# Side-chain swaps in a nanobody against an Enterobacterales lipoprotein

The target was a lipoprotein from Enterobacterales: MKTLNFLSRAAVIGSAFGLLCGCDNRPDRTLSPREEAKWVTVTFRVPEGITLKPAELLYRSEQCKSVRYNSSNEPHNIPGYNDVEQPFSSQDGSDSRRLRVAVDGGGSCHWQLNSLMVSFRIAGDNPLVKGKEVIDTSYIFDFGDYGLSDGYGTGRAKAFGGEQLALKTDFFPMVVHHIDNKLDLSLFGGDTGREQWRRRYKIVNAKRIDIEPQIHLTKVVELVPPAIRPGNLTATYPDGSSEEIPYIYPDYNKLLSMK

The starting nanobody, numbered sequentially, was: EVQLVESGGGLVQPGGSLTLSCAASGFDVRINTMAWYRQAPGKKRELVAGIAFYGDIRYMDSVKGRFTISRDNAKNSVYLQMNSLRAEDTAVYYCARSLSVDLDDESKYDSWGQGTLVTVSS

Predicted starting complex, target first:
Amino acid sequence: MKTLNFLSRAAVIGSAFGLLCGCDNRPDRTLSPREEAKWVTVTFRVPEGITLKPAELLYRSEQCKSVRYNSSNEPHNIPGYNDVEQPFSSQDGSDSRRLRVAVDGGGSCHWQLNSLMVSFRIAGDNPLVKGKEVIDTSYIFDFGDYGLSDGYGTGRAKAFGGEQLALKTDFFPMVVHHIDNKLDLSLFGGDTGREQWRRRYKIVNAKRIDIEPQIHLTKVVELVPPAIRPGNLTATYPDGSSEEIPYIYPDYNKLLSMK
Amino acid sequence: EVQLVESGGGLVQPGGSLTLSCAASGFDVRINTMAWYRQAPGKKRELVAGIAFYGDIRYMDSVKGRFTISRDNAKNSVYLQMNSLRAEDTAVYYCARSLSVDLDDESKYDSWGQGTLVTVSS
């Protein structure tokens, strides 16, 4: 995630620096989609109080490889990395944002889209943000098989074979209390450990991905660490009920019943 | 298909230092339980250091004061700073992730890296 964002910015600057310094062990990162290239169109309906970030794209190349070192510190090759940041464009004064992403990225390295990540967060002027560190929430769309799955290594990204994927994932503000009294704020949209994952998809044929997150800003769930450690978290739900949980996520179905 | 990529292993002399890195993708290290495990030849895998979801940190007794676990949100990475290395620290070191609050239960870690070899030898 940070690698994609960091490399996207470095790729823009790195291409300029690569031309200037001429010291380039990196593959040619230029994208040049051909006319017959496949594209996907992504739309994001920006809810009030939400900030949408530029999309992060990870391209891979079998032709232009990267060197990695194994656990014995021996070099080996993996498909090349190319992180690209691409902003969404506005659509005629609406809250809709649009992005066209080349699946066949082309160029001398024949870059192929591996992953597309769409990140958003509660806007900084929202009162919920006060006194808290805001954490981004993301949708992840995998087009290739290399390098990333569902964070469990279990293939829990949901396969989608249709031409249009429409997502209205429900998100709830989640406040996490840390033992140093710092607070984190994120938008919780499901527990991957309980197969309630609603933000990660394996894309087979989609030409369109339409995202309209349903943000329930008044339905805050709070997670508080145990007073005596180790121990369970206490989750306090929007209706005031509490439970002790041995997992890092609250009960998503319970939250859905309160929207 | 690897979610966790370790690096920074190598050959080092006794008393030396190494920093191991674990780059994560597909999840945010700040909001997950993360740990370093190690496995020496002929031994079972053992917890070296862990950092719980809510910030609690644990070390195995033999590394306390020598090793430091940390995480970097900007790089979505977990680190193990290893100082005053000894021959008995020689092992393959693994980064792992758990959705449980329990640092000590190896069975709760559901994502593992491929490991990075640390050899402490004169």
């Amino acid at each position: 995630m940070k690698t994609l964002n960091f490399l996207s910015r470095a790729a823009v600057i790195g291409s300029a620096f690569g031309l200037l310094c001429g010291c380039d062990n990196r593959p040619d990162r230029t994208l040049s989609p051909r006319e017959e290239a496949k594209w996907v169109t992504v739309t994001f309906r920006v809810p009030e109080g939400i900030t949408l970030k530029p999309a992060e794209l990870l391209y891979r190349s079998e032709q232009c490889k990267s060197v990695r070192y194994n656990s014995s510190n021996e070099p080996h090759n993996i498909p090349g990395y190319n992180d690209v940041e691409q902003p969404f464009s506005s659509q005629d004064g609406s809250d809709s944002r649009r992005l066209r992403v080349a699946v066949d990225g082309g160029g001398s390295c024949h870059w192929q889209l591996n992953s597309l990540m769409v990140s958003f967060r509660i806007a900084g002027d929202n009162p919920l943000v006060k006194g808290k560190e805001v954490i981004d929430t993301s949708y992840i769309f995998d087009f290739g098989d290399y390098g990333l799955s569902d964070g469990y290594g279990t293939g829990r990204a949901k396969a989608f074979g249709g031409e249009q994927l429409a997502l209205k994932t429900d998100f709830f503000p989640m406040v996490v209390h840390h033992i140093d009294n710092k607070l984190d704020l994120s938008l919780f949209g499901g527990d991957t450990g309980r197969e309630q994952w609603r933000r990660r998809y394996k894309i087979v044929n989609a030409k369109r991905i339409d995202i309209e997150p349903q943000i329930h800003l008044t339905k805050v769930v709070e997670l508080v660490p145990p007073a005596i450690r180790p121990g369970n978290l206490t989750a306090t739900y929007p209706d005031g009920s509490s439970e002790e949980i041995p997992y890092i996520y609250p009960d998503y179905n319970k939250l859905l019943s309160m929207k | 298909e690897v979610q966790l990529v370790e690096s920074g292993g190598g050959l080092v002399q006794p008393g030396g230092s190494l920093t191991l890195s674990c780059a994560a993708s597909g999840f945010d290290v700040r909001i997950n339980t993360m740990a370093w495990y190690r496995q020496a030849p002929g031994k079972k895998r053992e917890l070296v250091a862990g950092i719980a979801f809510y910030g609690d940190i644990r070390y195995m007794d033999s590394v306390k004061g020598r090793f430091t676990i940390s995480r970097d949100n900007a790089k979505n990475s977990v680190y193990l700073q290893m100082n005053s290395l000894r021959a008995e620290d020689t092992a393959v070191y693994y980064c792992a992730r758990s959705l449980s609050v329990d640092l000590d239960d190896e069975s709760k870690y559901d994502s593992w890296g491929q490991g990075t070899l640390v050899t402490v030898s004169s």

Nothing was tested in the laboratory, and all structures and effects on binding are a model's predictions.

## Leu99Ile

The binder's Leu99, in CDR3, lay against target Ile248 and Tyr249 and paired its backbone with that of Ile248. Swapping it for isoleucine was predicted to be neutral, and leucine stayed. Isoleucine kept these contacts and reached target Gly193, while a shifted pose traded contacts elsewhere. The site apparently accepted either hydrophobic isomer.

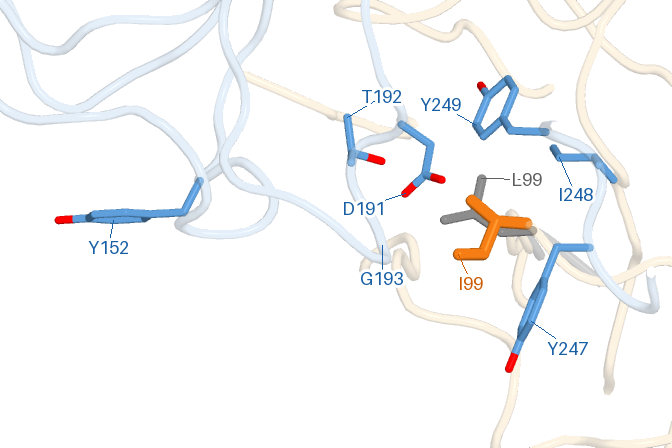
Leu99Ile near target Gly193, Ile248 and Tyr249, with the old side chain gray, the new one orange and target residues blue. The close-ups each come from a single predicted structure, whose polar contacts are dashed; the discussion ignores those that don't recur across predictions.

## Arg30Ser and Gly55Glu

Arg30 in CDR1 formed salt bridges with target Glu133 and Asp184, while Gly55 in CDR2 grazed target His178 and Ile179. With serine and glutamate in their places, predicted affinity decreased, and both swaps were dropped. The complex could not be modelled reliably. Losing a positive charge beside two acidic residues may have contributed, as may crowding by glutamate.

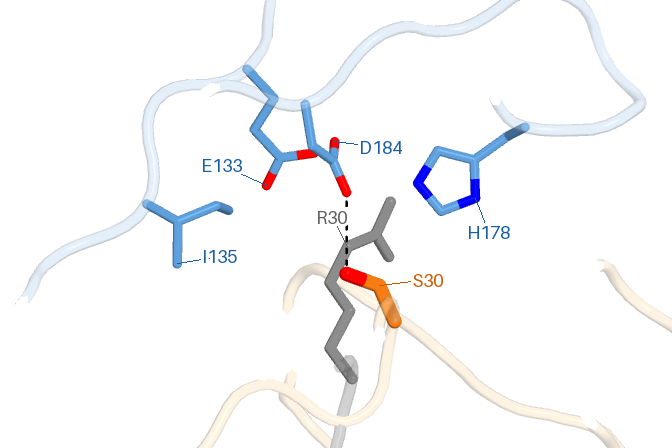
Arg30Ser beside target Glu133, Ile135 and Asp184.

## Tyr54Asn

Asparagine replaced Tyr54 in CDR2, which nestled among target Ile179, Pro225, Pro226, Arg229 and Leu233 and hydrogen-bonded through its backbone to His178 and Ile179. This design was a far poorer predicted binder and was discarded. Its placement was uncertain, but a short polar amide probably could not cover this largely nonpolar surface as the ring had.

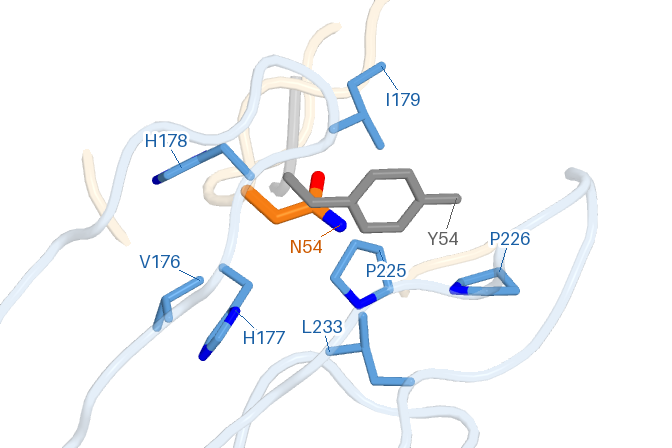
Tyr54Asn among target Ile179, Pro225, Pro226 and Leu233.

## Gly55His, Val101Leu and Ser111Met

In CDR3, Val101 touched target Leu233 and paired its backbone with Pro246. It became leucine, while histidine replaced Gly55, near target His178, and methionine replaced Ser111, which skimmed target Gly151 to Gly153. The combination was predicted to destabilize the complex and was not kept. No dependable structure emerged. Each swap added bulk, so crowding was plausible, though its source was unclear.

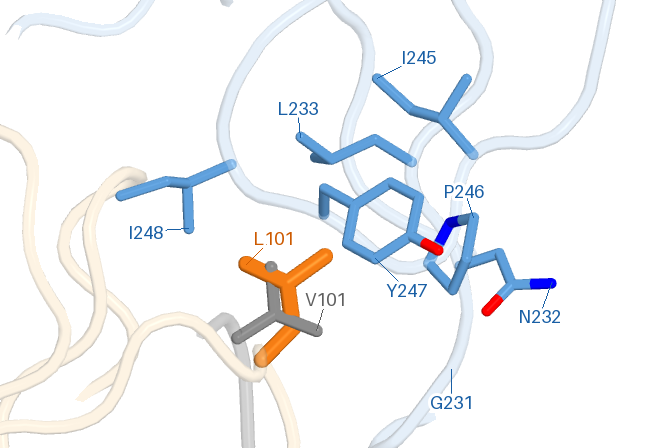
Val101Leu beside target Leu233, Ile245 and Pro246.

## Arg30His, Arg97Thr and Val101Gln

This design changed the binder's salt-bridging Arg30, its Val101 against target Leu233 and Pro246, and CDR3's Arg97, which brushed target Gly151 and Tyr152. Predicted affinity decreased sharply, leaving the starting nanobody as the best design so far. The new contacts were unresolved. A mostly neutral histidine would pair poorly with acids, and glutamine would bring polarity to a hydrophobic contact, but neither effect was isolated.

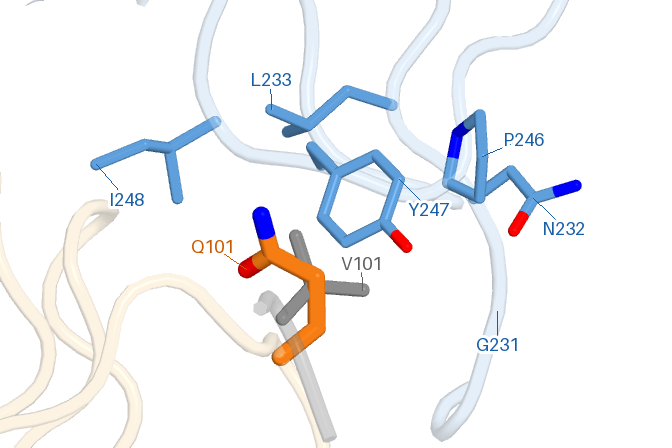
Val101Gln near target Leu233 and Pro246.

## Gly55Ser and Ser100Arg

Serine replaced the binder's Gly55, next to target His178, and arginine replaced CDR3's Ser100, which hydrogen-bonded to the backbone of target Pro246. The pair was predicted to be beneficial and was carried forward. Ser55 hydrogen-bonded to target His178, and Arg100 lay along target Pro246 and Tyr247. The pose moved, and the binder's Tyr54 lost its backbone bond to His178. The new bond, the added packing or both may have outweighed the bonds given up.

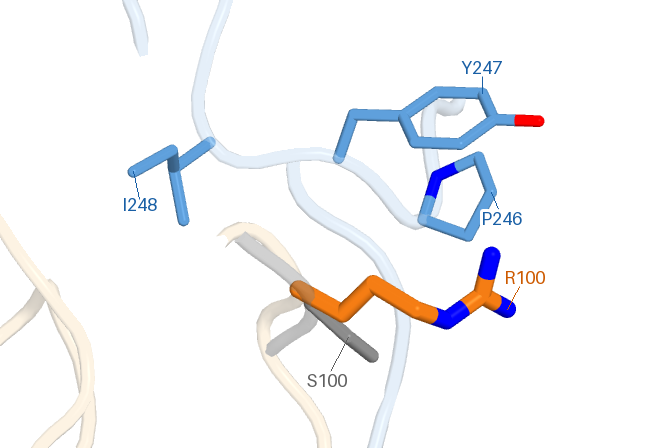
Ser100Arg alongside target Pro246, Tyr247 and Ile248.

## Tyr54Phe and Arg100Leu

The binder's Tyr54, seated between target Ile179 and Leu233, lost its hydroxyl, and Arg100, on target Pro246 and Tyr247, became leucine. The result was expected to be a much weaker binder than the best design so far and was set aside. It could not be placed with confidence. The hydroxyl may have mattered, or leucine may have lacked arginine's reach.

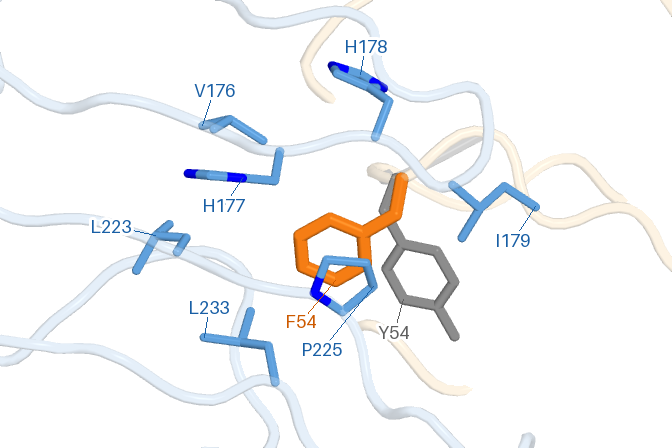
Tyr54Phe among target Ile179, Pro225 and Leu233.

## Arg30Ser, Leu99Asn and Val101Leu

These swaps altered Arg30, still salt-bridged to target Glu133, together with Leu99 and Val101, whose backbones paired with target Ile248 and Pro246. They were predicted to be strongly deleterious and were abandoned. Without a trustworthy structure, lost charge at position 30, lost hydrophobic surface at 99 and altered shape at 101 all remained possible causes.

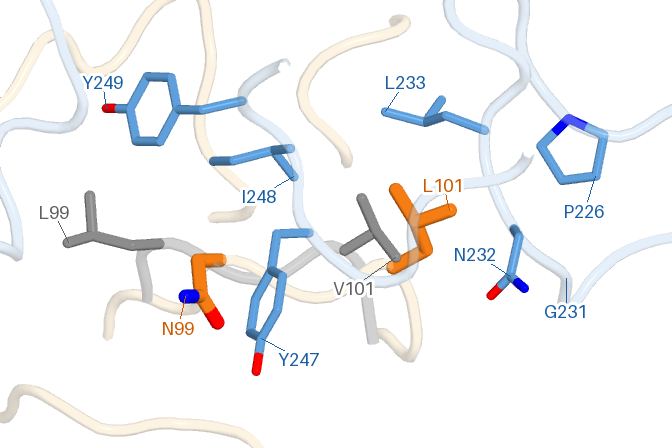
Val101Leu and Leu99Asn near target Leu233, Ile248 and Tyr249.

## Phe53Leu, Tyr54Pro and Arg97Lys

Phe53 in CDR2 sat among target Val176, Leu223, Leu233 and Ile248. It became leucine, Tyr54 beside target Ile179 became proline, and Arg97, now without lasting target contact, became lysine. Predicted affinity decreased steeply, and the design was rejected. Its geometry was uncertain, but removing both rings probably cost packing, and proline lacks the amide hydrogen that backbone pairing can require.

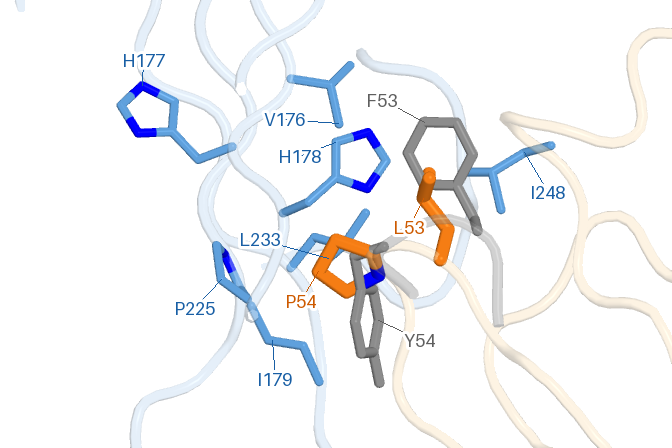
Tyr54Pro and Phe53Leu by target Val176, Ile179, Leu233 and Ile248.

## Tyr54Val

Valine alone replaced the binder's Tyr54, which reached from target Ile179 to Pro225 and Pro226. The swap was predicted to destabilize the complex greatly, so tyrosine remained. No reliable contacts could be assigned. Taken with asparagine, the result suggested that a small side chain could not fill this site, whether polar or hydrophobic.

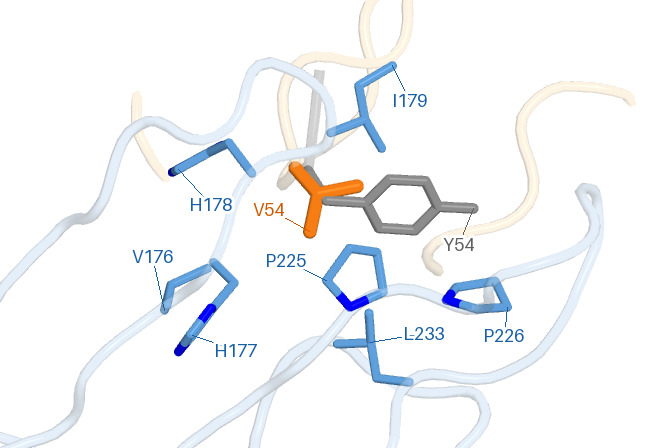
Tyr54Val among target Ile179, Pro225 and Pro226.

## Ser55Tyr

The binder's Ser55, hydrogen-bonded to target His178, was swapped for tyrosine. This gave a much poorer predicted binder, and serine was retained. The binding mode was unresolved, but tyrosine probably held its hydroxyl too far out and crowded the loop. The earlier designs with glutamate or histidine here were also consistent with limited room.

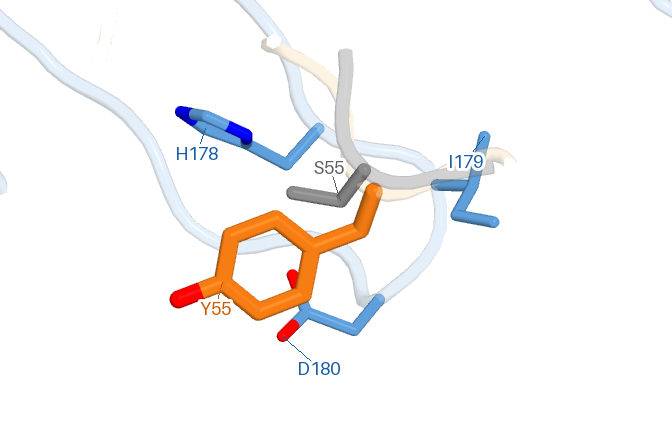
Ser55Tyr beside target His178, Ile179 and Asp180.

## Gly26Ser

Gly26 in CDR1 had no persistent contact with the target. When it became serine, predicted affinity increased, making this the best design so far. The pose shifted, yet Ser26 only grazed target Arg200, too little to explain the gain. Serine may have restrained a loop that glycine left flexible.

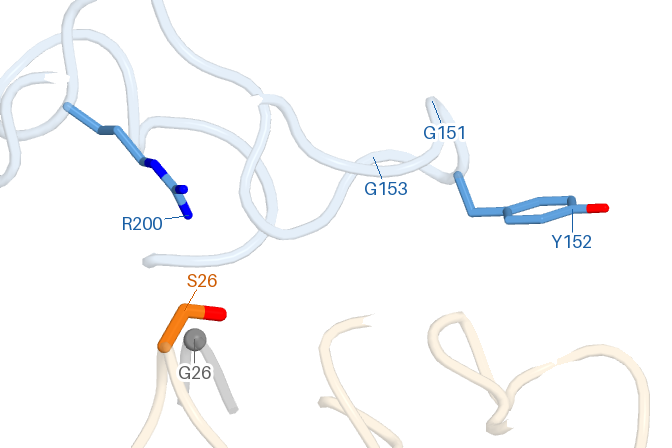
Gly26Ser near target Tyr152 and Arg200.

## Asn32Gly, Arg100Tyr and Leu103Tyr

Asn32 in CDR1 rested against target Ile248, Arg100 lay on target Pro246 and Tyr247, and Leu103 in CDR3 had no consistent target partner. Swapping them for glycine, tyrosine and tyrosine produced a better predicted binder, and all three were kept. Gly32 only brushed Ile248, Tyr100 covered the same residues as arginine, and Tyr103 gained no lasting contact. A ring may suit the target's proline and tyrosine, although the other swaps could have helped through loop shape.

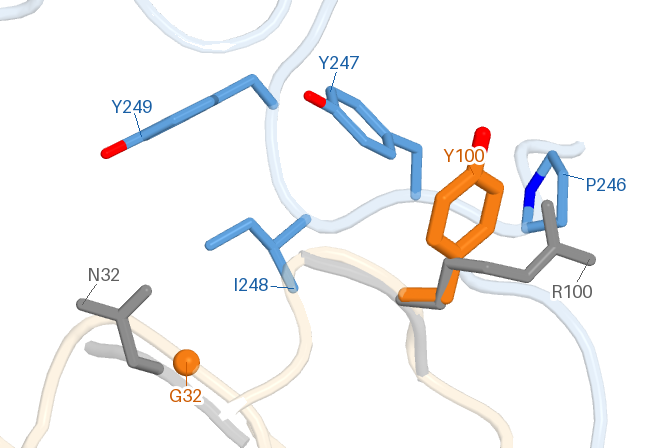
Arg100Tyr and Asn32Gly beside target Pro246, Tyr247 and Ile248.

## Phe53Leu, Tyr54Phe and Arg58Gln

All three swaps lay in CDR2. Phe53 touched target Val176, Leu233 and Ile248, while the side chains of Tyr54 and Arg58 now hydrogen-bonded to the target backbone at Gly231 and Arg229, respectively. The design was expected to be a far weaker binder and was not adopted. No credible arrangement was found. Reduced packing and lost hydrogen bonds were both plausible causes.

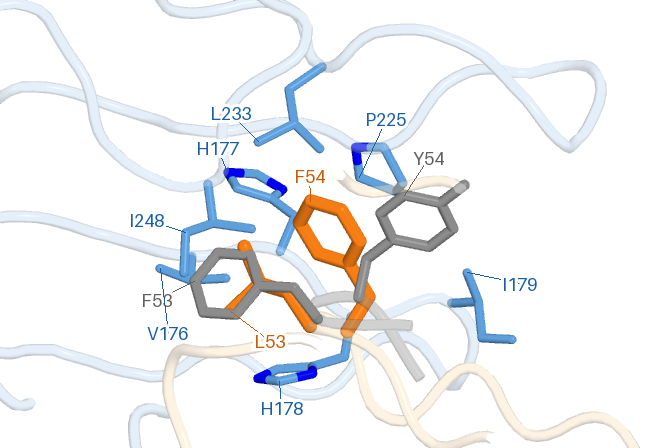
Tyr54Phe and Phe53Leu among target Val176, Pro225, Leu233 and Ile248.

## Gly26Ser, Asn32Gly, Gly55Ser, Ser100Tyr and Leu103Tyr together

The best design overall carried these five swaps and was a far better predicted binder than the start, with a confidently modelled interface.

Its sequence was: EVQLVESGGGLVQPGGSLTLSCAASSFDVRIGTMAWYRQAPGKKRELVAGIAFYSDIRYMDSVKGRFTISRDNAKNSVYLQMNSLRAEDTAVYYCARSLYVDYDDESKYDSWGQGTLVTVSS

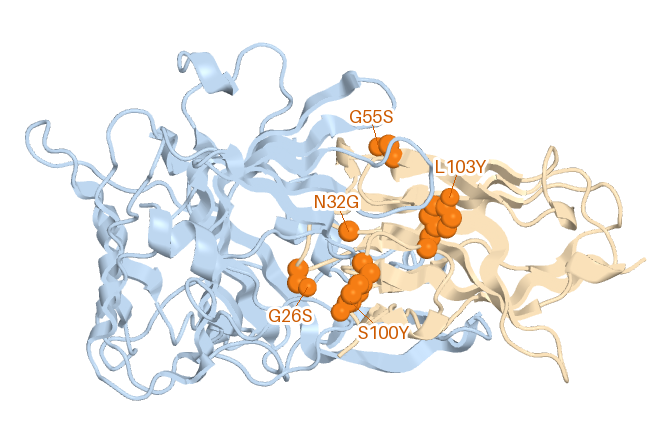
The whole final complex, with the target pale blue, the binder pale orange and side chains that differ from the start as orange spheres.

The predictions favored an interface built on CDR2 and CDR3. In CDR2, Phe53 covered a hydrophobic patch, and Tyr54 supplied a large ring and a hydroxyl for target Gly231, although only position 54 of this pair was varied alone. Position 55 suited a small serine able to bond with target His178, while Asp56 and Arg58 engaged target Arg229.

In CDR3, the favored pattern was leucine or isoleucine at 99, tyrosine at 100 and valine at 101, with the backbone paired to target Pro246 and Ile248. In CDR1, it was serine at 26 and a positively charged Arg30 facing target Glu133.

The predictions argued most clearly against shrinking Tyr54 or putting a bulky residue at 55. Designs that replaced Arg30, Phe53 or Val101, or removed the Tyr54 hydroxyl, also lost predicted affinity, but those changes always came with other swaps.